Substitutions in an antibody Fv directed at a CHC2-type zinc finger protein

The starting design is an antibody Fv whose heavy chain (HC) and light chain (LC) sit together on a largely helical, arginine-rich surface of a zinc finger CHC2-type domain-containing protein from Acetobacteraceae. Nothing here was measured in the laboratory: structures and outcomes alike are computed predictions. Residues are numbered sequentially along each chain, not by an antibody numbering scheme.

Target: MRPAIPNFATVNRAALPHLEALCARWLGGGRRIGAEWTCGSLQGERGASCKVNLRTARWCEFATGEKGGDPVSLAAAIHRLPQAKAAHRLARMLGLDGEELRHG

Starting design: VH: EVQLLESGGGLVQPGGSLRLSCAASGFTFSSRNMAWVRQAPGKGLEWVSRISSSGGSTHYADSVKGRFTISRDNSKNTLYLQMNSLRAEDTAVYYCAGSRSSSSDLYSIINSYTEAHWGQGTLVTVSS VL: DIQMTQSPSSLSASVGDRVTITCRASQSVVDWLAWYQQKPGKAPKLLIYKANTLQTGVPSRFSGSGSGTEFSLTISGLQPDDFATYYCQQDEDFPLTFGQGTKVEIK

Computed backbone of the complex, before any changes:
């Protein structure tokens, strides 16, 4: 049975307040510098060529040109997952149930 | 000094109910995510459920969803597992476990669930 | 669900040996991977968290490595106290799945 496609706007909205914690979780070799999480790459090692804006969730991995504008796209890029799967993982982590995911 | 003590296990018929308790001491219970992990006789570990430090967020394995309810009472330093509609495959030793890191807010929901504190378990046997 | 596959399922070794146990995740768990030791009739004991960080009080002969989908636990200079079953567990995505276990036995 295939899970329903999540409402990305709902998942992104729920995730955004936790973005610094998510970066600390996934990109733990990085650190906050001003309004950005700064690390070397999407593997999260120390460095400066990957940045995530903690207010907007715009992010870029400069060396590869990968980029996105929301927590779901960031999660997808870090885990090498399709965005629907990344959204479901985030929803489970944040405790969103099926009702919340269907109602944006 | 850290202690987790499970109780409430026993023999129950299929379809029956049990409520497990886990009494905690030696650490700040209200700042820790808590979990139940079970182990069927001769088998490996199976994660069952977890609850955030505040009690505001819960998760369950598919095998127990709708039948088991995790809860906590931070004023009593106690974790609970209400088990309904029990089946033979629920037979296991049930461990109470507490997370390695602490937090009292939503950050703890996102951070670590690694279990550093474990009880000695309570046996639940589901048999006719 | 993220499936965690350990290998080998069992091994025999002697005191002083270096042993390595591997754990593979079906999807990336970044470094959210823990190792537990369990002796018969006892609760599991946390050895390693965050893939490679030693839990307080665990002997330094234990070490962990890996990230993403491939992880290992190494015991350098096996001691009598180390004969046990070892489990990996991921805590990146619910359900928080364990590997099947690796039994380390006296040769």
């Amino acid at each position: 049975m295939r899970p329903a496609i999540p409402n990305f706007a709902t998942v992104n909205r729920a995730a955004l307040p936790h973005l610094e914690a998510l970066c600390a979780r996934w990109l733990g070799g990085g650190r906050r510098i001003g309004a950005e999480w700064t690390c070397g790459s999407l593997q999260g090692e120390r460095g400066a060529s990957c940045k995530v804006n903690l207010r907007t969730a715009r992010w870029c991995e400069f060396a590869t040109g990968e980029k996105g504008g929301d927590p779901v796209s960031l999660a997808a890029a870090i885990h090498r997952l399709p965005q629907a799967k990344a959204a479901h993982r985030l929803a489970r982590m944040l405790g969103l149930d099926g009702e919340e995911l269907r109602h944006g | 000094e850290v202690q987790l003590l499970e109780s409430g296990g026993g023999l129950v018929q299929p379809g029956g109910s049990l409520r497990l308790s886990c009494a905690a001491s030696g650490f700040t219970f209200s700042s820790r995510n808590m979990a139940w992990v079970r182990q069927a006789p001769g088998k490996g570990l199976e994660w069952v459920s977890r609850i955030s430090s505040s009690g505001g967020s819960t998760h369950y394995a598919d095998s127990v969803k709708g039948r088991f309810t995790i809860s906590r009472d931070n004023s009593k330093n106690t974790l609970y597992l209400q088990m309904n509609s029990l089946r033979a495959e629920d037979t296991a030793v049930y461990y109470c476990a507490g997370s390695r890191s602490s937090s009292s807010d939503l950050y703890s929901i996102i951070n670590s669930y690694t279990e550093a504190h474990w009880g000695q378990g309570t046996l639940v046997t589901v048999s006719s | 669900d993220i499936q965690m596959t350990q290998s080998p399922s069992s091994l025999s070794a002697s005191v002083g040996d270096r042993v390595t146990i591997t754990c593979r995740a079906s999807q990336s768990v970044v470094d959210w991977l823990a190792w537990y030791q369990q002796k018969p009739g006892k609760a599991p004991k946390l050895l390693i968290y965050k893939a490679n960080t030693l839990q307080t009080g665990v002997p330094s002969r234990f070490s962990g490595s890996g990230s993403g989908t491939e992880f290992s636990l190494t015991i350098s200079g096996l001691q009598p106290d180390d004969f046990a079953t070892y489990y990996c567990q991921q805590d990146e995505d619910f359900p928080l799945t364990f590997g099947q276990g690796t039994k380390v036995e006296i040769k």

In CDR-L3, LC Glu92 forms salt bridges with target Arg25 and Arg89 and hydrogen bonds with target Trp26 and His79. LC Asp93 pairs with target Arg89 and Arg92, while LC Phe94 rests against target Arg92 and Met93. CDR-L1 lies across target Arg25, Trp26, His79 and Arg89. CDR-H3 covers target His18, Ala21 and Met93, and HC His59 in CDR-H2 reaches the backbone of target Arg92. Each step modifies the current lead, the best design up to that point, and is compared with it.

The first step combines HC Y113Q with LC S28L/E92R/D93Q, which the structural model predicts to decrease binding greatly. The variant cannot be placed reliably on the target. LC Glu92 and Asp93 lose their negative charge, and the new arginine would face the target's own Arg25 and Arg89. Repulsion is a plausible cause, although the effects of the four substitutions cannot be separated.

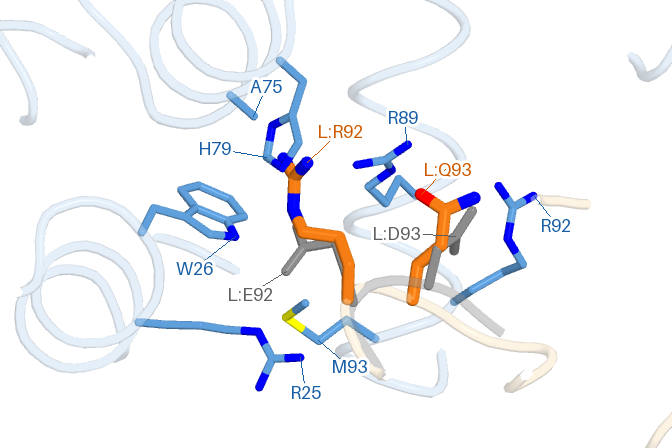
LC E92R/D93Q laid onto the earlier pose near target Arg25, Arg89 and Arg92, with old side chains gray, new ones orange and target residues blue. Only one of the repeated predictions is pictured each time, with dashes for its possible hydrogen bonds; the text counts only contacts that most of the models share.

After LC E92F alone, the Fv is predicted to bind far more loosely, and again its position is uncertain. Phenylalanine can supply neither the glutamate's salt bridges nor its side-chain hydrogen bonds to target Trp26 and His79. Since the new residue is neutral, the result suggests that this polar site can be disrupted without introducing a repelling charge.

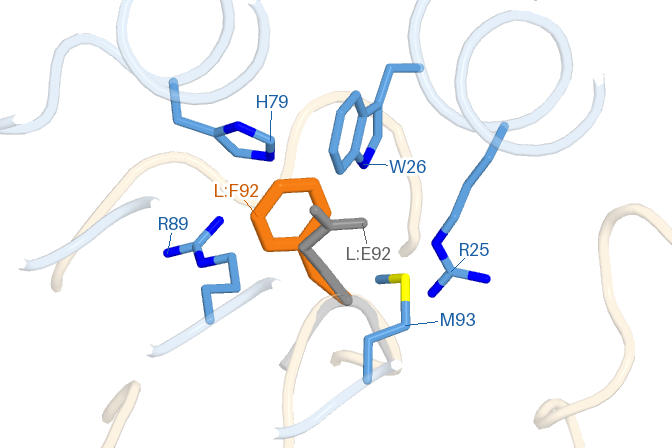
LC E92F laid onto the earlier pose among target Arg25, Trp26, His79 and Arg89.

With HC Y107N/LC E92K, the design likely ranks far below the current lead, and no dependable arrangement of the complex emerges. HC Tyr107 had covered target Ala21, which the smaller asparagine may do less well. The lysine brings a positive charge between target arginines, and the previous step suggests that losing the glutamate could be sufficient in itself.

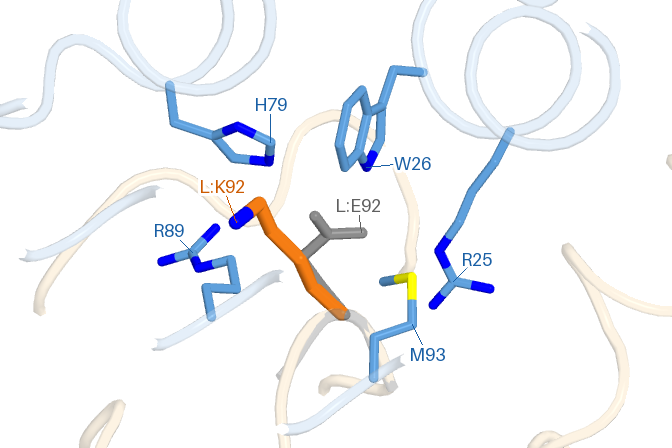
LC E92K laid onto the earlier pose beside target Arg25 and Arg89.

Predicted binding after LC D93Y is sharply reduced. The aspartate had bridged target Arg89 and Arg92, whereas the tyrosine variant finds no well-defined binding mode. Aromatic rings can stack on arginine, but here a bulky neutral ring appears to be a poor replacement for a compact carboxylate.

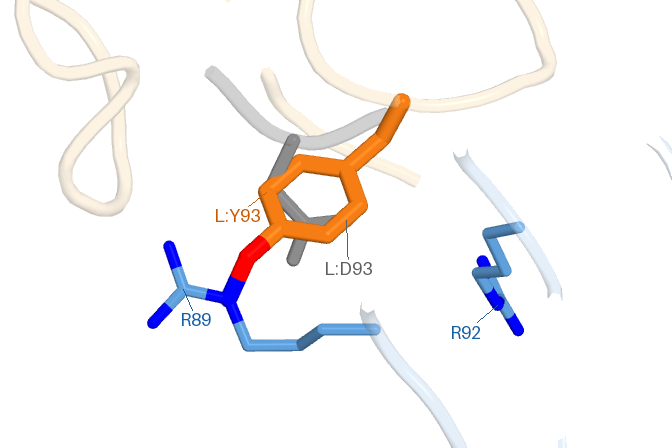
LC D93Y with target Arg89 and Arg92.

Introduced into the current lead, LC V30L produces a large predicted gain in binding. The valine in CDR-L1 lay against target Trp26 and His79, and leucine keeps these contacts while also reaching target Ile78. Its extra carbon probably fills this largely nonpolar patch between helices more completely. Elsewhere, HC His59 gains a hydrogen bond to the backbone of target Met93. This variant becomes the current lead.

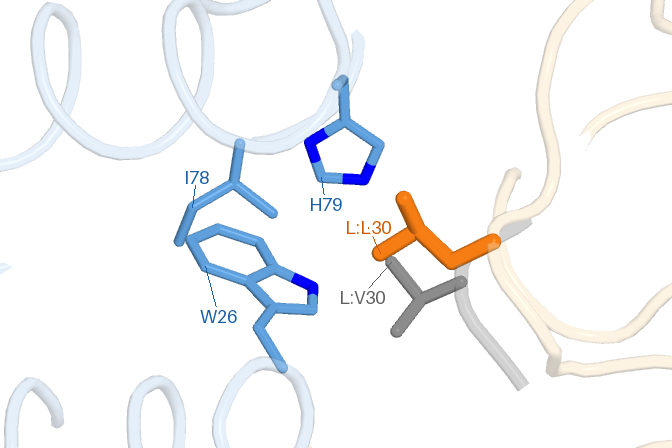
LC V30L with target Trp26, Ile78 and His79.

Binding after HC Y107F/LC E92N is expected to be far worse than that of the current lead. HC Phe107 still covers target Ala21. LC Asn92 hydrogen bonds to target His79 and, through its backbone, to target Arg25, but the glutamate's salt bridges and its bond to target Trp26 are gone. These losses are the likelier cause, and a new salt bridge between LC Asp1 and target Arg92 apparently does not offset them.

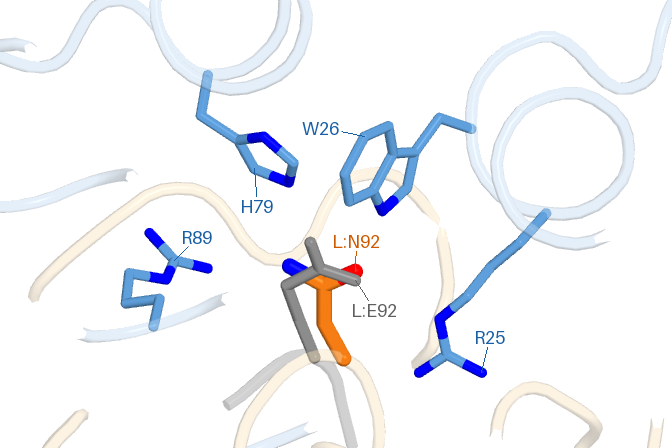
LC E92N with target Arg25, Trp26, His79 and Arg89.

According to the model, HC I109V/Y113W with LC L30N/F94E severely weakens predicted binding, leaving the complex poorly defined. The two HC residues had only grazed the target. LC Leu30 and Phe94, however, made substantial nonpolar contacts, the former with target Trp26, Ile78 and His79 and the latter with target Arg92 and Met93. Making both polar may explain the loss, though no single substitution can be blamed.

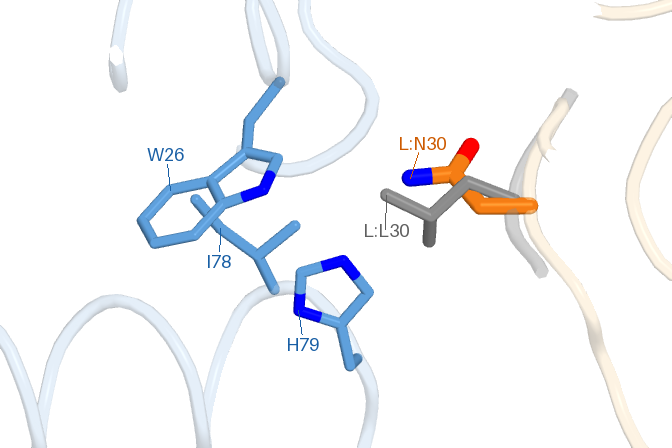
LC L30N with target Trp26, Ile78 and His79.

After HC H59F, the Fv is predicted to bind more loosely. The histidine had hydrogen bonded to the backbone of target Arg92 and Met93, while phenylalanine simply rests on target Gly95. Exposed backbone at the end of a helix offers polar groups, which presumably suit an imidazole better than a purely hydrocarbon ring.

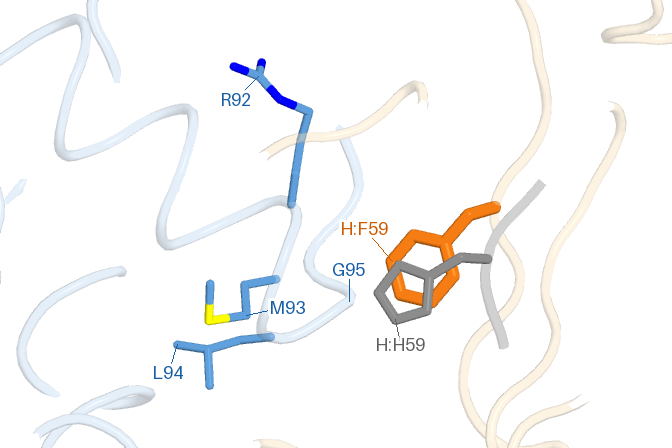
HC H59F with target Arg92, Met93, Leu94 and Gly95.

With HC Y113D and LC Q27L/L30R/D91G, the design likely falls far behind the current lead. LC Arg30 still touches target Trp26, but it gives up target Ile78 and His79 and brings its positive charge close to target Arg25. LC Leu27 loses the glutamine's hydrogen bond to target Arg89, HC Asp113 makes no lasting contact, and LC Gly91 retains the backbone bond to target Arg25. Elsewhere, HC Ile110 loses its hold on target His18 and Arg25, and LC Ser28 its bond to target Arg89, although HC Ile109 and Ser112 pick up contacts. The misplaced charge is one plausible contributor among several.

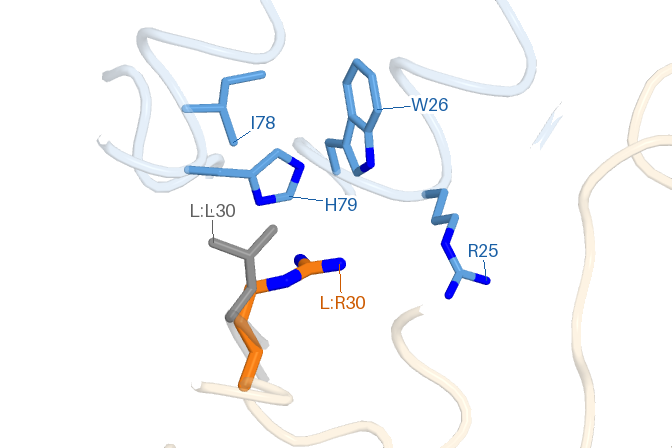
LC L30R with target Arg25, Trp26, Ile78 and His79.

Binding after LC F94W is reduced in the prediction. Tryptophan keeps the phenylalanine's packing against target Arg92 and Met93, as well as the backbone hydrogen bond to that arginine. The contacts therefore do not explain the loss, though the larger ring may fit less comfortably.

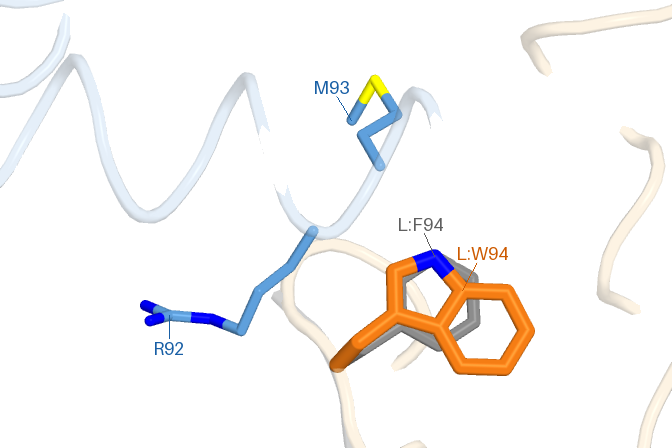
LC F94W with target Arg92 and Met93.

Placed in the current lead, LC F94L produces a loss in computed binding. Leucine stays on target Arg92 but no longer packs against target Met93, and HC His59 loses its bond to that methionine's backbone. Together with the tryptophan result, this suggests that phenylalanine has about the right size and shape for the site.

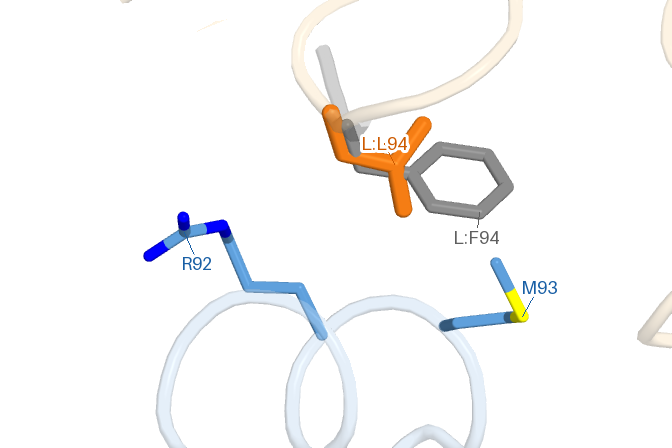
LC F94L with target Arg92 and Met93.

Binding after HC Y107G/LC D93E is predicted to be worse than that of the current lead. LC Glu93 preserves the salt bridges to target Arg89 and Arg92, and LC Asp1 also pairs with the latter. HC Gly107, lacking a side chain, hardly meets target Ala21. Lost packing or a more flexible CDR-H3 could be responsible, but a cost from the longer acid cannot be excluded.

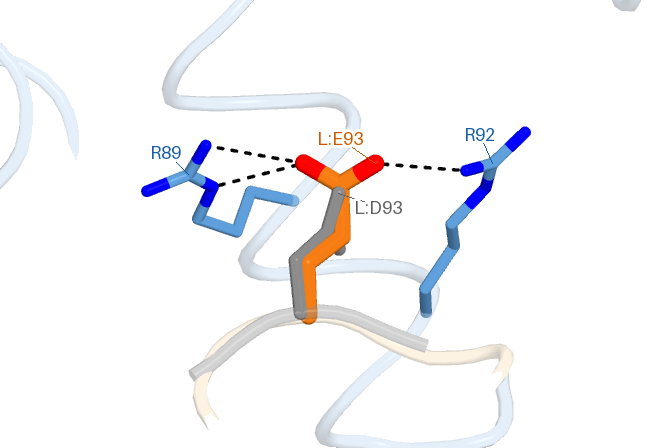
LC D93E with target Arg89 and Arg92.

The model predicts that HC N111Y/Y113D with LC S28P/W32F decreases binding greatly, and it cannot position the variant with confidence. LC Trp32 had lain against target Arg25 and hydrogen bonded to its backbone, a bond that the phenylalanine ring cannot make. Proline may also distort CDR-L1 where the backbone of LC Ser28 bonded to target Arg89. Both HC residues had only brushed the target, and the share of each substitution is unknown.

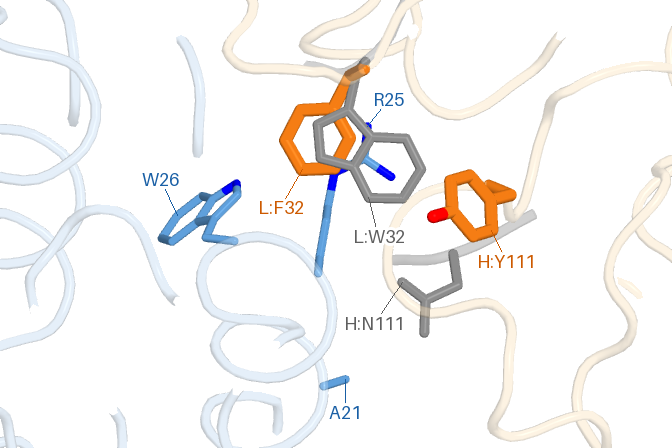
LC W32F and HC N111Y laid onto the earlier pose near target Ala21, Arg25 and Trp26.

After LC E92W, the Fv is expected to bind much more weakly, with no trustworthy placement on the target. The bulky indole cannot reproduce the glutamate's salt bridges to target Arg25 and Arg89. Basic, aromatic and neutral polar replacements have all accompanied large predicted losses, which points to a need for the carboxylate.

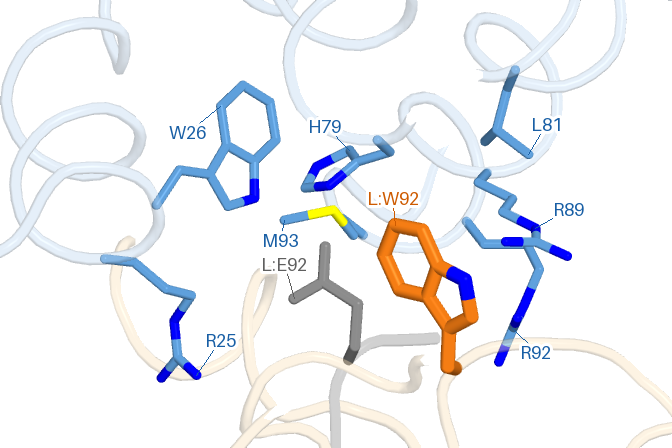
LC E92W laid onto the earlier pose among target Arg25, Trp26, His79 and Arg89.

With HC N111L and LC S28L/T53N/D91N, the design likely ranks above the current lead. HC Leu111 packs against target Arg25, which the asparagine scarcely reached. LC Leu28 keeps the backbone bond to target Arg89 and adds packing on target His79 and Arg80. LC Asn91 preserves the backbone bond to target Arg25, LC position 53 stays clear of the target, and LC Glu92 loses its packing on target Arg89. The added nonpolar contact is a reasonable explanation, although no substitution is isolated. LC S28L also appeared in the first step, where the loss of the CDR-L3 acids may have masked any benefit. All four substitutions are carried forward.

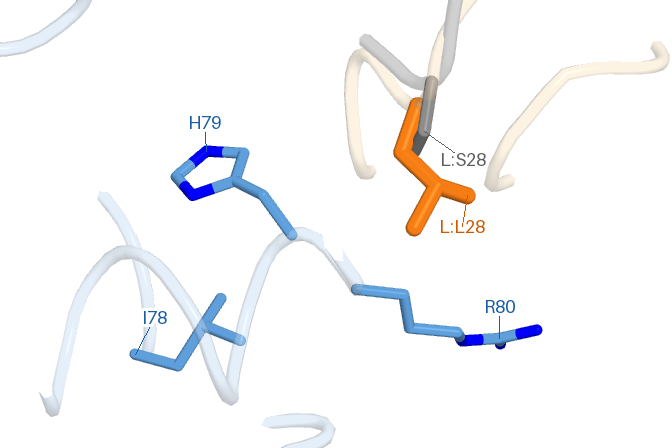
LC S28L with target Ile78, His79 and Arg80.

Predicted binding after HC S57T/S99P is improved. Neither serine had a persistent contact with the target. HC Thr57 now lightly touches target Leu94 and Gly95, while HC Pro99 remains out of contact. Proline might steady the base of CDR-H3, but the contacts explain little of the gain. Both substitutions enter the current lead.

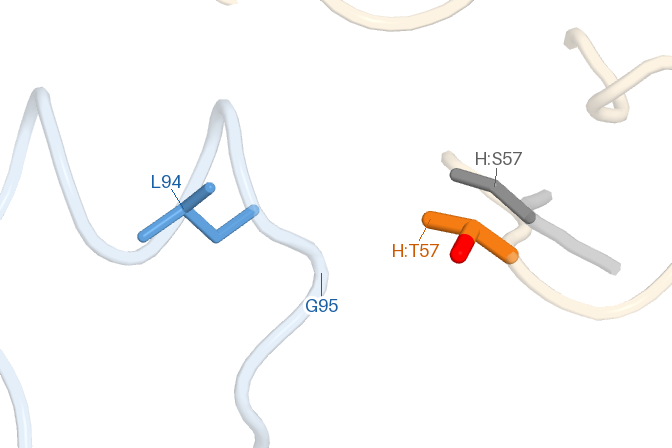
HC S57T with target Leu94 and Gly95.

Added to the current lead, HC Y113F/LC D31K produces essentially no net change in predicted binding. HC Tyr113 by now packs on target Arg25, and phenylalanine does the same, suggesting that the hydroxyl contributes little. Neither aspartate nor lysine at LC position 31 makes sustained contact with the target. The current lead is retained.

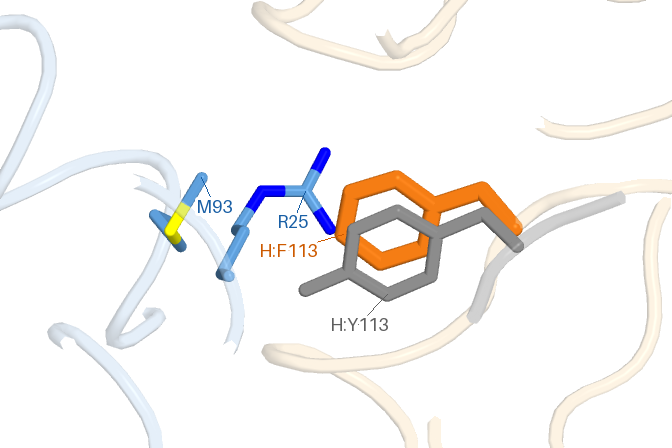
HC Y113F with target Arg25 and Met93.

The best design overall carries HC S57T/S99P/N111L and LC S28L/V30L/T53N/D91N. It is predicted to bind far better than the starting design, with a confidently modelled interface.

Final design: VH: EVQLLESGGGLVQPGGSLRLSCAASGFTFSSRNMAWVRQAPGKGLEWVSRISSSGGTTHYADSVKGRFTISRDNSKNTLYLQMNSLRAEDTAVYYCAGPRSSSSDLYSIILSYTEAHWGQGTLVTVSS VL: DIQMTQSPSSLSASVGDRVTITCRASQLVLDWLAWYQQKPGKAPKLLIYKANNLQTGVPSRFSGSGSGTEFSLTISGLQPDDFATYYCQQNEDFPLTFGQGTKVEIK

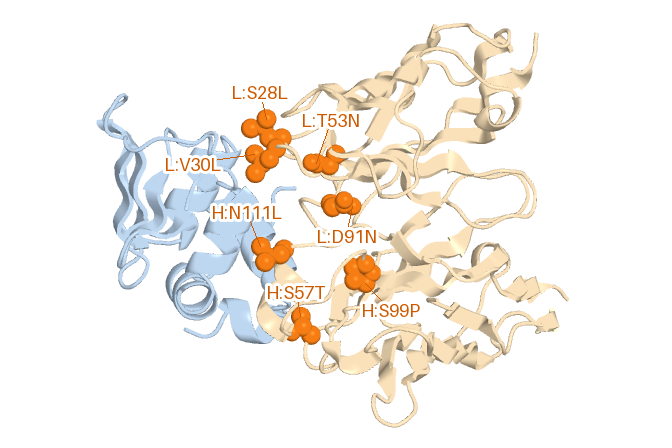
The whole final complex, with the target pale blue, the Fv pale orange and side chains that differ from the start shown as orange spheres.

Against this target, the predictions favor a pair of acids surrounded by well-fitted nonpolar side chains. In the final model, LC Glu92 pairs with target Arg25 and hydrogen bonds to target Trp26 and His79, while LC Asp93 bridges target Arg89 and Arg92. Beside them, the preferred residues are leucine at LC 30 for target Trp26, Ile78 and His79, phenylalanine at LC 94 for target Arg92 and Met93, and a hydrogen-bonding histidine at HC 59. Evidence from combined substitutions also supports, less firmly, leucines at LC 28 and HC 111 and the retention of LC Trp32 and HC Tyr107. HC Ile110, never varied, packs along target His18, Ala21, Leu22 and Arg25. The predictions argue against removing either CDR-L3 acid, placing positive charge next to the target's arginines, putting polar residues on the nonpolar contacts, or making LC Phe94 larger or smaller.